How does a small protein grip a surface where greasy side chains lie beside charged ones? Burying leucines and aromatic rings is favorable, but any polar group stripped of water needs a new partner. This largely helical site on an amidase from Alphaproteobacteria poses that problem for an 84-residue minibinder. All structures and outcomes here are computed predictions of the interface, not measurements.

The target sequence is: MFTPIKNTPPGLVALDATGKITDADYKDTFEPQLDAAVAAHSKARVLIRFGPEFDGYSAHAALDDAMLGMKHWSHFERLAVVTDVDWIEHGVRLFAPLIPAKVRIFPVGSLDEALAWAAA

The starting binder is: SRLEELKRYLRVVRAFRYDPPTRRELLRLLYFFARGIYLADAKTQGEPPDEREAQDFIDLFRRKFEKGLEEMEKAIEELIRRLQ

Predicted structure:
């Protein structure tokens, strides 16, 4: 599931990925918040944390997310990915050149730095 | 400018599709990402990983990703045509 990160600066979509991420998590939580940010600001500033409670994606959700990310390719301004998981980092490097956004990866221990950078 | 941004992204998408060194690096990143997804999914289901199933998922992910690149190329080309 995606849960809100405490003390998130205004205007930032900051979500913690916990458990196994499914299609419902993207449709019910991520996409509505992305759409609201785009409606309010033309582009979204986003932070996603993949911490110790993150168990991966369902295979179906991962395929749908790749397609959904390509649908929103022009809607990002900043994307912070907070993770120590190597295959998440490979995914970020795969997709980052395809979006017109500033993209950074931060270690899990650097959440406060990542929040400040994503909101800047 | 918007036109120059679109032209830059078209070059990136085309490099991913047609430039052999870029495509090789992209396929390496895709392999590790898709494999990571499969292994984590198998672990949450309590099933031992299977090499054939992993490869099938990687192949499916690659096909979906490549189709997405094709669609992005067409969409960007149309946006450029409208601005010229």
């Amino acid at each position: 599931m995606f849960t809100p990160i405490k003390n998130t600066p205004p205007g930032l979509v900051a979500l913690d990925a916990t458990g196994k991420i499914t299609d419902a998590d993207y449709k019910d939580t991520f996409e509505p918040q992305l759409d609201a940010a785009v409606a309010a600001h033309s582009k979204a500033r986003v932070l996603i944390r993949f911490g110790p409670e993150f168990d991966g994606y369902s295979a179906h959700a991962a395929l749908d997310d790749a397609m959904l990310g390509m649908k929103h390719w022009s809607h990002f301004e900043r994307l912070a990915v907070v993770t120590d998981v190597d295959w998440i980092e490979h995914g970020v490097r795969l997709f980052a050149p395809l979006i017109p956004a500033k993209v950074r990866i931060f270690p899990v221990g650097s959440l406060d730095e990542a929040l400040a950078w994503a909101a800047a | 400018s918007r036109l120059e941004e679109l032209k830059r992204y078209l070059r990136v998408v085309r490099a991913f599709r047609y430039d052999p060194p870029t495509r090789r690096e992209l396929l390496r990143l895709l392999y590790f990402f898709a494999r990571g997804i499969y292994l984590a999914d198998a672990k949450t289901q309590g099933e031992p990983p299977d090499e054939r199933e992993a490869q099938d998922f990687i192949d499916l992910f690659r096909r979906k990703f490549e189709k997405g690149l094709e669609e992005m190329e067409k969409a960007i080309e149309e946006l450029i045509r409208r601005l010229q």

We compare each design with the parent sequence, meaning the best so far.

If we put serine in place of Thr44, does the binder hold on any differently? Not really; the prediction is about the same, and the parent sequence stays. On the binder's second helix, serine keeps the hydrogen bond to target Lys20 but gives up packing against Lys20 and Asp55, suggesting that threonine's methyl group adds little.

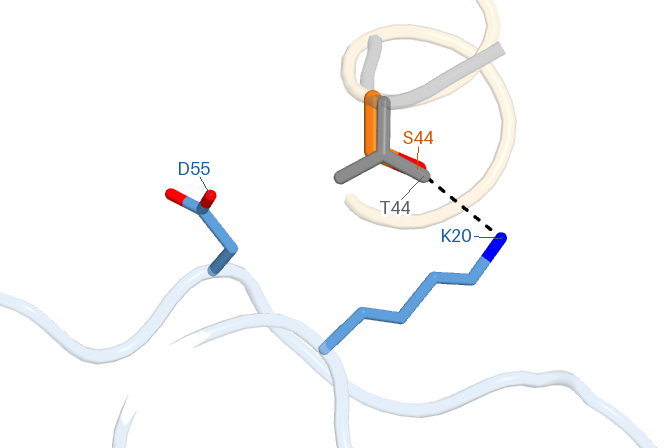
Serine (orange) in place of Thr44 (gray), with target Lys20 and Asp55 (blue). These views use one predicted model apiece and draw its polar contacts as dashes; the description keeps to bonds found in a majority of the models.

Does arginine in place of Leu30 enhance affinity? Yes, predicted affinity improves, and this becomes the parent sequence. Both side chains reach from the second helix to target Leu94, so the contacts do not explain the gain. Perhaps arginine's hydrocarbon stem preserves the packing while its charged tip better suits the surrounding water.

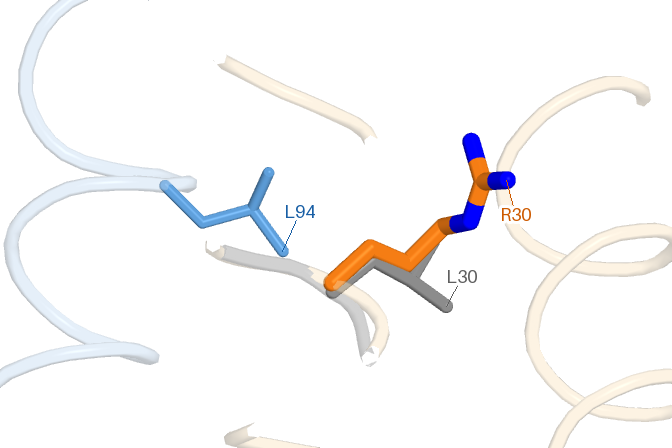
Arginine in place of Leu30, beside target Leu94.

With glutamate in place of Leu29 and lysine in place of Thr44, is affinity gained or lost? Neither, by prediction, so the parent sequence stands. Glu29 trades packing on target His90 for a hydrogen bond and still touches Arg93 and Leu94. Lys44 exchanges the hydrogen bond to target Lys20 for a salt bridge with Asp55. The new interactions may simply repay what is surrendered.

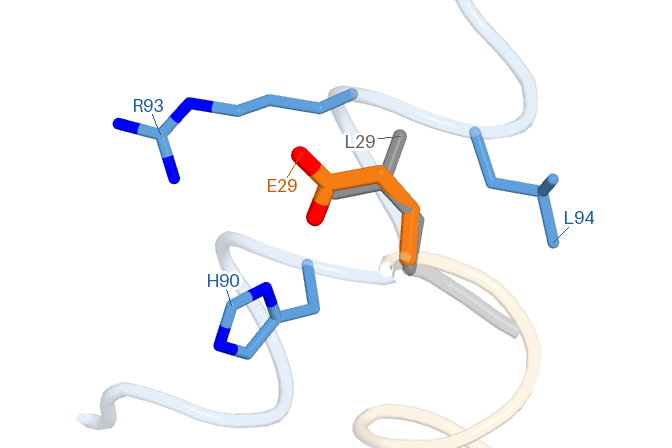
Glutamate in place of Leu29, with target His90, Arg93 and Leu94.

If serine in place of Val12 and arginine in place of Ile37 were the only differences, would binding remain the same? No, predicted binding falls sharply. In the parent sequence, Val12 on the first helix covers target Pro97, while Ile37 on the second meets target Ala62 and Trp87. The variant cannot be placed reliably. Making two nonpolar contacts polar is a plausible cause, though we cannot apportion the blame.

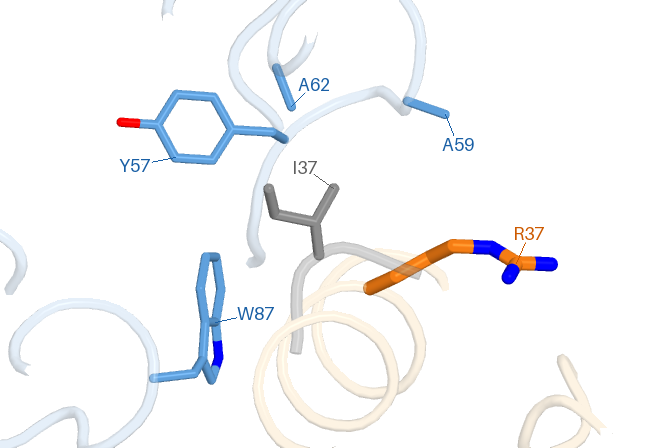
Arginine in place of Ile37, overlaid on the parent's pose near target Ala62 and Trp87.

What do isoleucine in place of Arg30 and methionine in place of Phe33 do to affinity? They lower it greatly in the model. Ile30 still touches target Leu94. Phe33 spans target Trp87, His90, Gly91 and Phe95, whereas methionine reaches only the last two, and binder Phe61 also loses Phe95. A flexible chain probably covers this patch less well than a broad ring, but the helpful arginine is gone too.

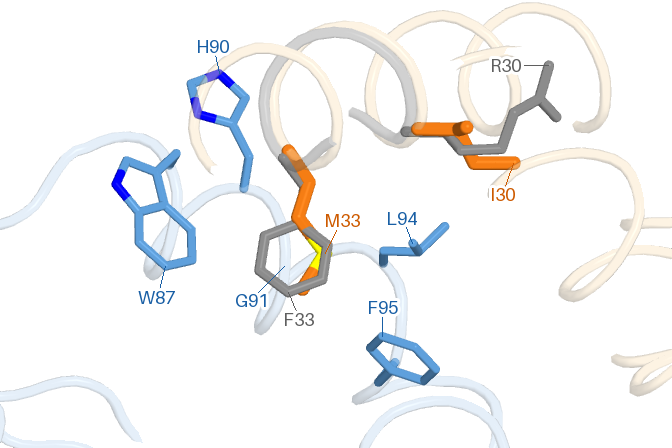
Methionine in place of Phe33 and isoleucine in place of Arg30, with target Trp87, His90, Leu94 and Phe95.

If we swap in valine in place of Phe16 and aspartate in place of Leu29, does the grip change? Not appreciably in the prediction, and neither is kept. Val16, on the first helix, retains target Leu98 but loses Pro97. Asp29 hydrogen-bonds to target His90 and forms a salt bridge with Arg93. Elsewhere, binder Tyr9 gains a hydrogen bond to the target backbone while binder Asp41 loses one, so gains and losses may cancel.

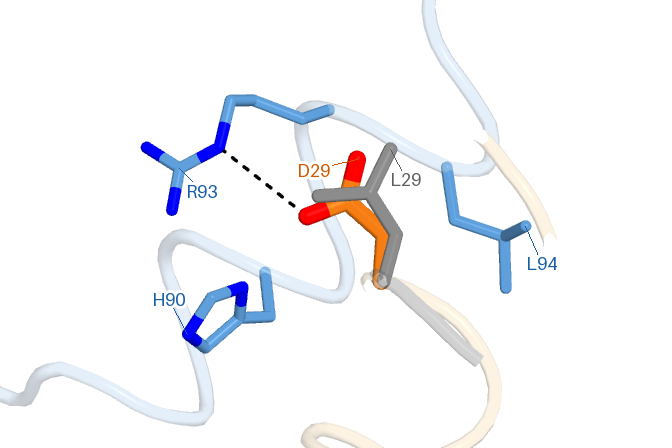
Aspartate in place of Leu29, with target His90, Arg93 and Leu94.

Is affinity enhanced by isoleucine in place of Gly36 and leucine in place of Phe57? No, computed affinity is much diminished, and no dependable bound arrangement emerges. Gly36 only grazes target Trp87, and Phe57, on the third helix, rests against target Ala59 and Leu63. Isoleucine might crowd a close approach, or leucine might leave the ring's space underfilled.

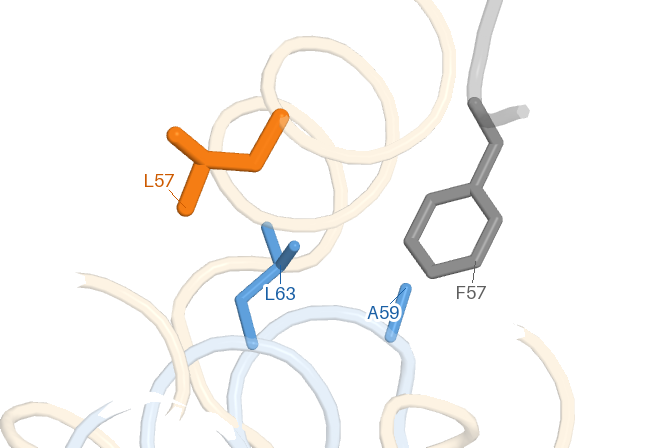
Leucine in place of Phe57, overlaid on the parent's pose beside target Ala59 and Leu63.

Does the binder gain or lose affinity with lysine in place of Phe33? It is predicted to lose a great deal, with no convincing docked structure. This time the substitution stands alone. It removes the ring lying across target Trp87, His90, Gly91 and Phe95, and probably demands that a charge be buried in that largely nonpolar patch.

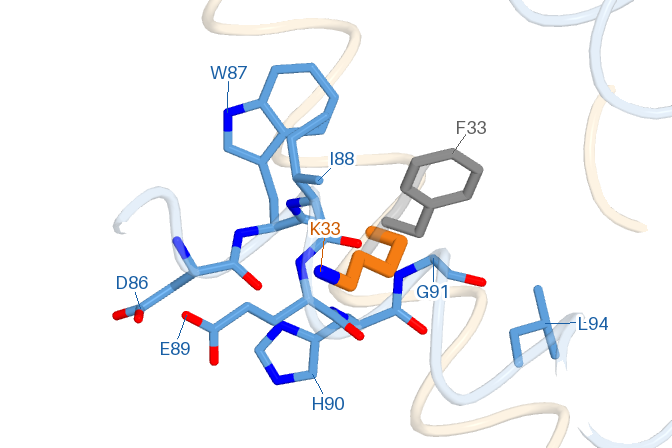
Lysine in place of Phe33, overlaid on the parent's pose near target Trp87, His90 and Gly91.

Would binding stay the same with isoleucine in place of Val13 and methionine in place of Phe61? No, modelled binding drops steeply. Either residue at binder position 13 hardly reaches target Leu98. On the third helix, Phe61 touches target Leu63, Ala66 and Phe95, while methionine keeps only Leu63. The missing ring is the likelier cause, although it is not tested alone.

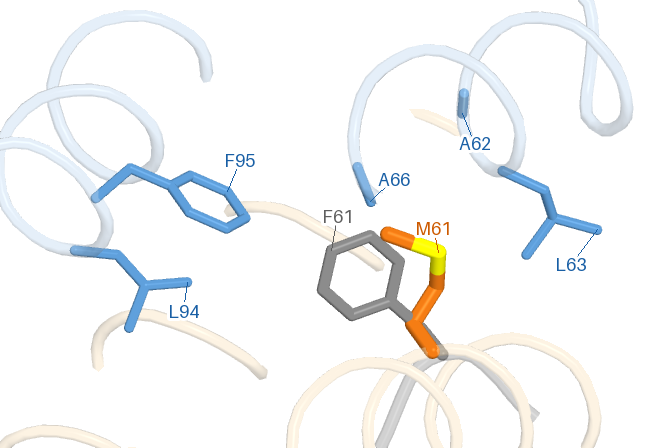
Methionine in place of Phe61, with target Leu63, Ala66 and Phe95.

What happens to affinity with threonine in place of Phe32 and valine in place of Lys64? The prediction is essentially unchanged, and we keep the parent sequence. Thr32 maintains contact with target His90 and adds Trp87, while Val64 lies against target Leu63 and Met67 just as lysine does. Smaller side chains apparently suffice at both positions.

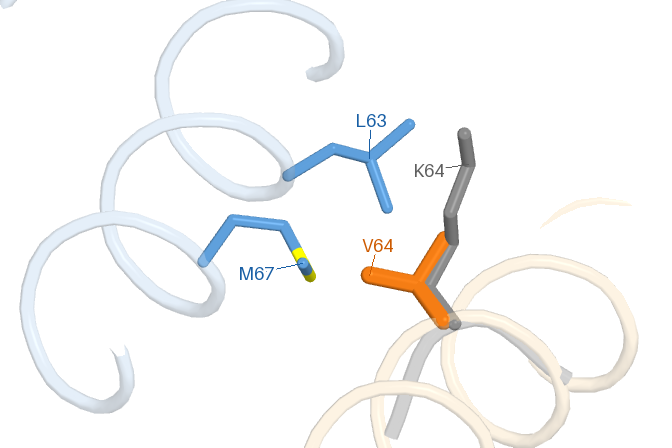
Valine in place of Lys64, with target Leu63 and Met67.

With glutamine in place of Phe32 and asparagine in place of Gly36, does the binder hold on differently? Yes, its predicted hold is far weaker. Gln32 nearly loses target His90, Asn36 now presses on target Trp87, and binder Leu29 parts from target His90, Arg93 and Leu94. Added bulk at position 36 may displace the second helix. That would fit the isoleucine design too, but neither isolates the glycine.

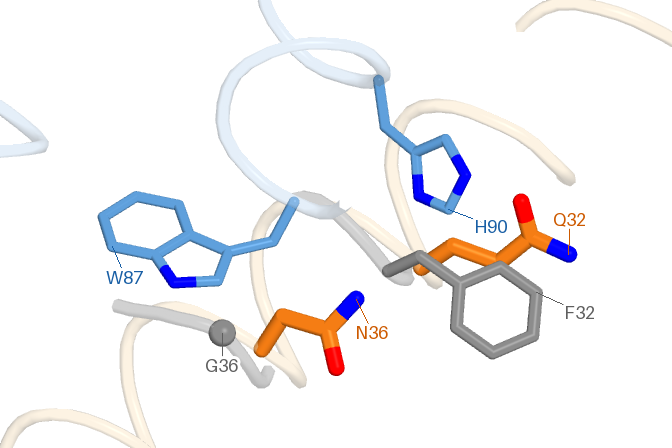
Glutamine in place of Phe32 and asparagine in place of Gly36, with target Trp87 and His90.

Do glutamate in place of Leu6 and tryptophan in place of Phe16 enhance affinity? No, expected affinity is greatly reduced. Yet both first-helix residues touch more: Glu6 settles against target Trp73, which leucine only brushes, and Trp16 adds target Leu94 to Pro97 and Leu98. Binder Ile37 gains target Ala59, while binder Phe61 loses target Ala66. These contacts give no clear explanation, though partly burying a carboxylate could be costly.

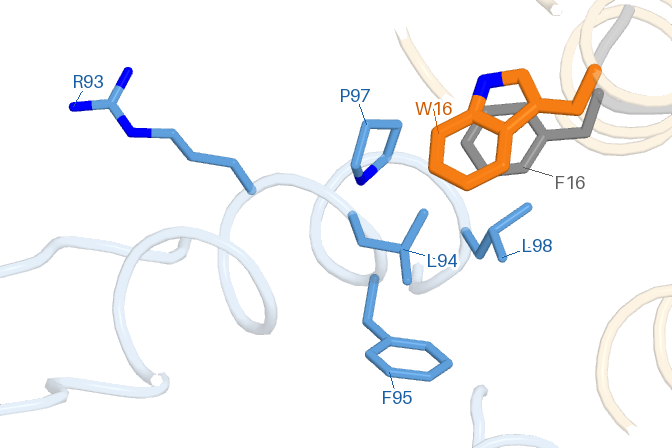
Tryptophan in place of Phe16, with target Leu94, Pro97 and Leu98.

Is affinity gained or lost with glutamate in place of Gln45? Much is lost in the prediction, and the binder's placement becomes uncertain. Gln45 makes only glancing contact with target Lys20, and an acid near a lysine might seem attractive. The contacts do not account for this result.

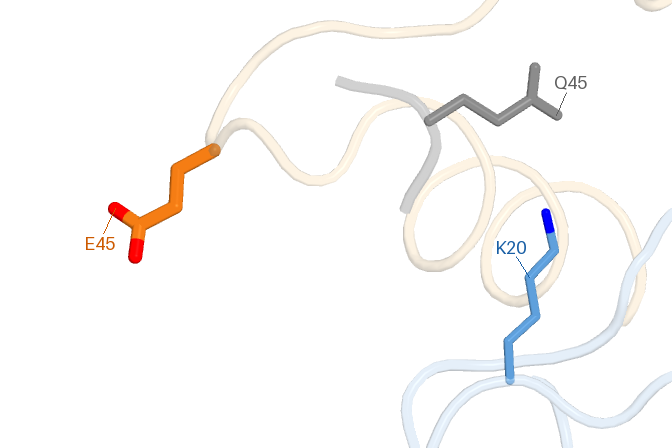
Glutamate in place of Gln45, overlaid on the parent's pose near target Lys20.

If we changed only to serine in place of Asp41 and tyrosine in place of Phe61, would binding hold steady? No, it is predicted to decrease. Asp41 forms a salt bridge with target Lys20 and a hydrogen bond to the backbone of Ala59; short, neutral serine makes neither. Binder Thr44 shifts its hydrogen bond from target Lys20 to the Asp55 backbone. Tyr61 keeps target Ala66 but loses Leu63 and Phe95, perhaps because its hydroxyl suits them poorly. Either substitution could be responsible.

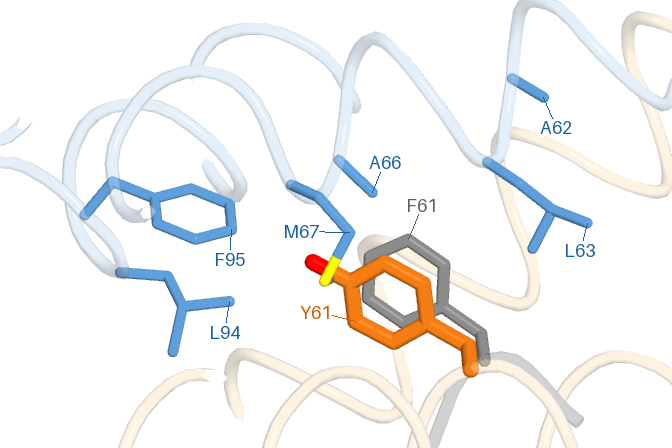
Tyrosine in place of Phe61, with target Leu63, Ala66 and Phe95.

What do valine in place of Phe32 and valine in place of Thr44 do to affinity? They leave the computed affinity about level, and neither is carried forward. Val32 touches target Trp87 as well as His90. Val44, shaped like threonine, preserves the packing against target Lys20 and Asp55 without the hydrogen bond, which therefore appears dispensable.

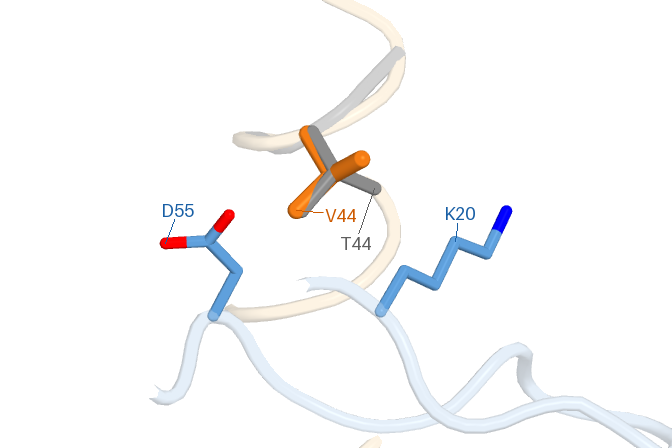
Valine in place of Thr44, with target Lys20 and Asp55.

If we put alanine in place of Leu26 and histidine in place of Leu29, does the grip change? Yes, the binder is predicted to hold on better, and both are kept. On the second helix, Ala26 largely withdraws from target Leu94. His29 preserves leucine's packing against target His90, Arg93 and Leu94 and adds a hydrogen bond to His90. Glutamate and aspartate also make that bond in designs that gain nothing, so the advantage may lie in histidine's ring or in the smaller residue at position 26.

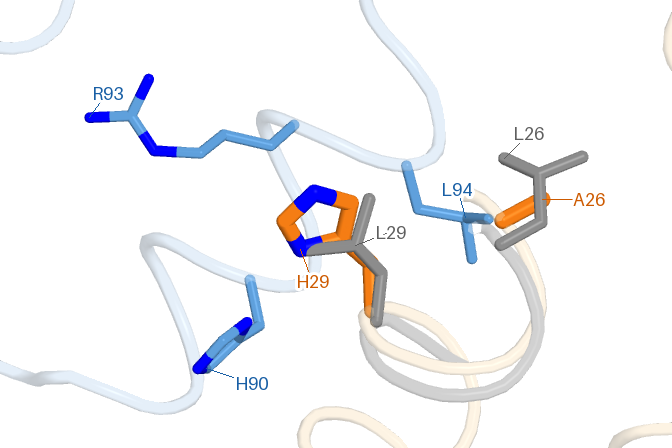
Histidine in place of Leu29 and alanine in place of Leu26, with target His90, Arg93 and Leu94.

The best design overall carries Ala26, His29 and Arg30, and is predicted to bind far better than the start: SRLEELKRYLRVVRAFRYDPPTRREALRHRYFFARGIYLADAKTQGEPPDEREAQDFIDLFRRKFEKGLEEMEKAIEELIRRLQ

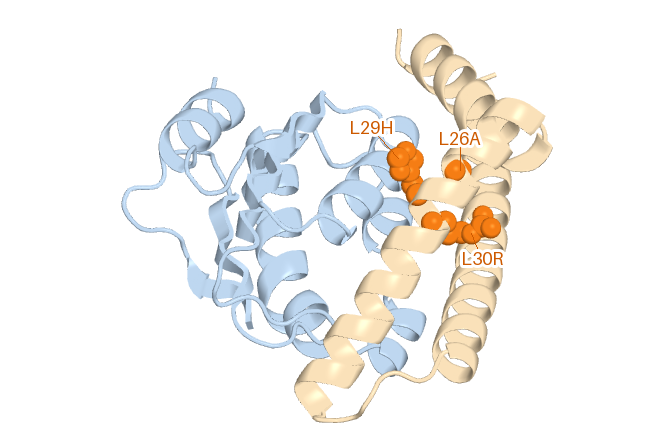
The final complex, with the target pale blue, the binder pale orange and side chains that differ from the start as orange spheres.

What, then, does this target want? The predictions favor an aromatic center, most clearly binder Phe33 against target Trp87, His90, Gly91 and Phe95, and probably binder Phe61 against target Leu63 and Phe95. Paired substitutions suggest keeping binder Val12, Ile37 and Phe57 for nonpolar packing, Gly36 for its small size, and Asp41 for its salt bridge to target Lys20. Binder Tyr9, Phe65, Leu69 and Met72 cover the patch around target Met70, Trp73 and Leu98, though they are never varied.

Near target His90 and Leu94, the predictions favor binder side chains that combine packing with polarity, namely Arg30 and, alongside Ala26, His29. Binder positions 32, 44 and 64 accept some variety. The models disfavor lysine at binder position 33 and glutamate at 45 and, less certainly, bulk at 36, charge at 37 and the pairing of Glu6 with Trp16. Extra contacts alone do not promise better predicted binding.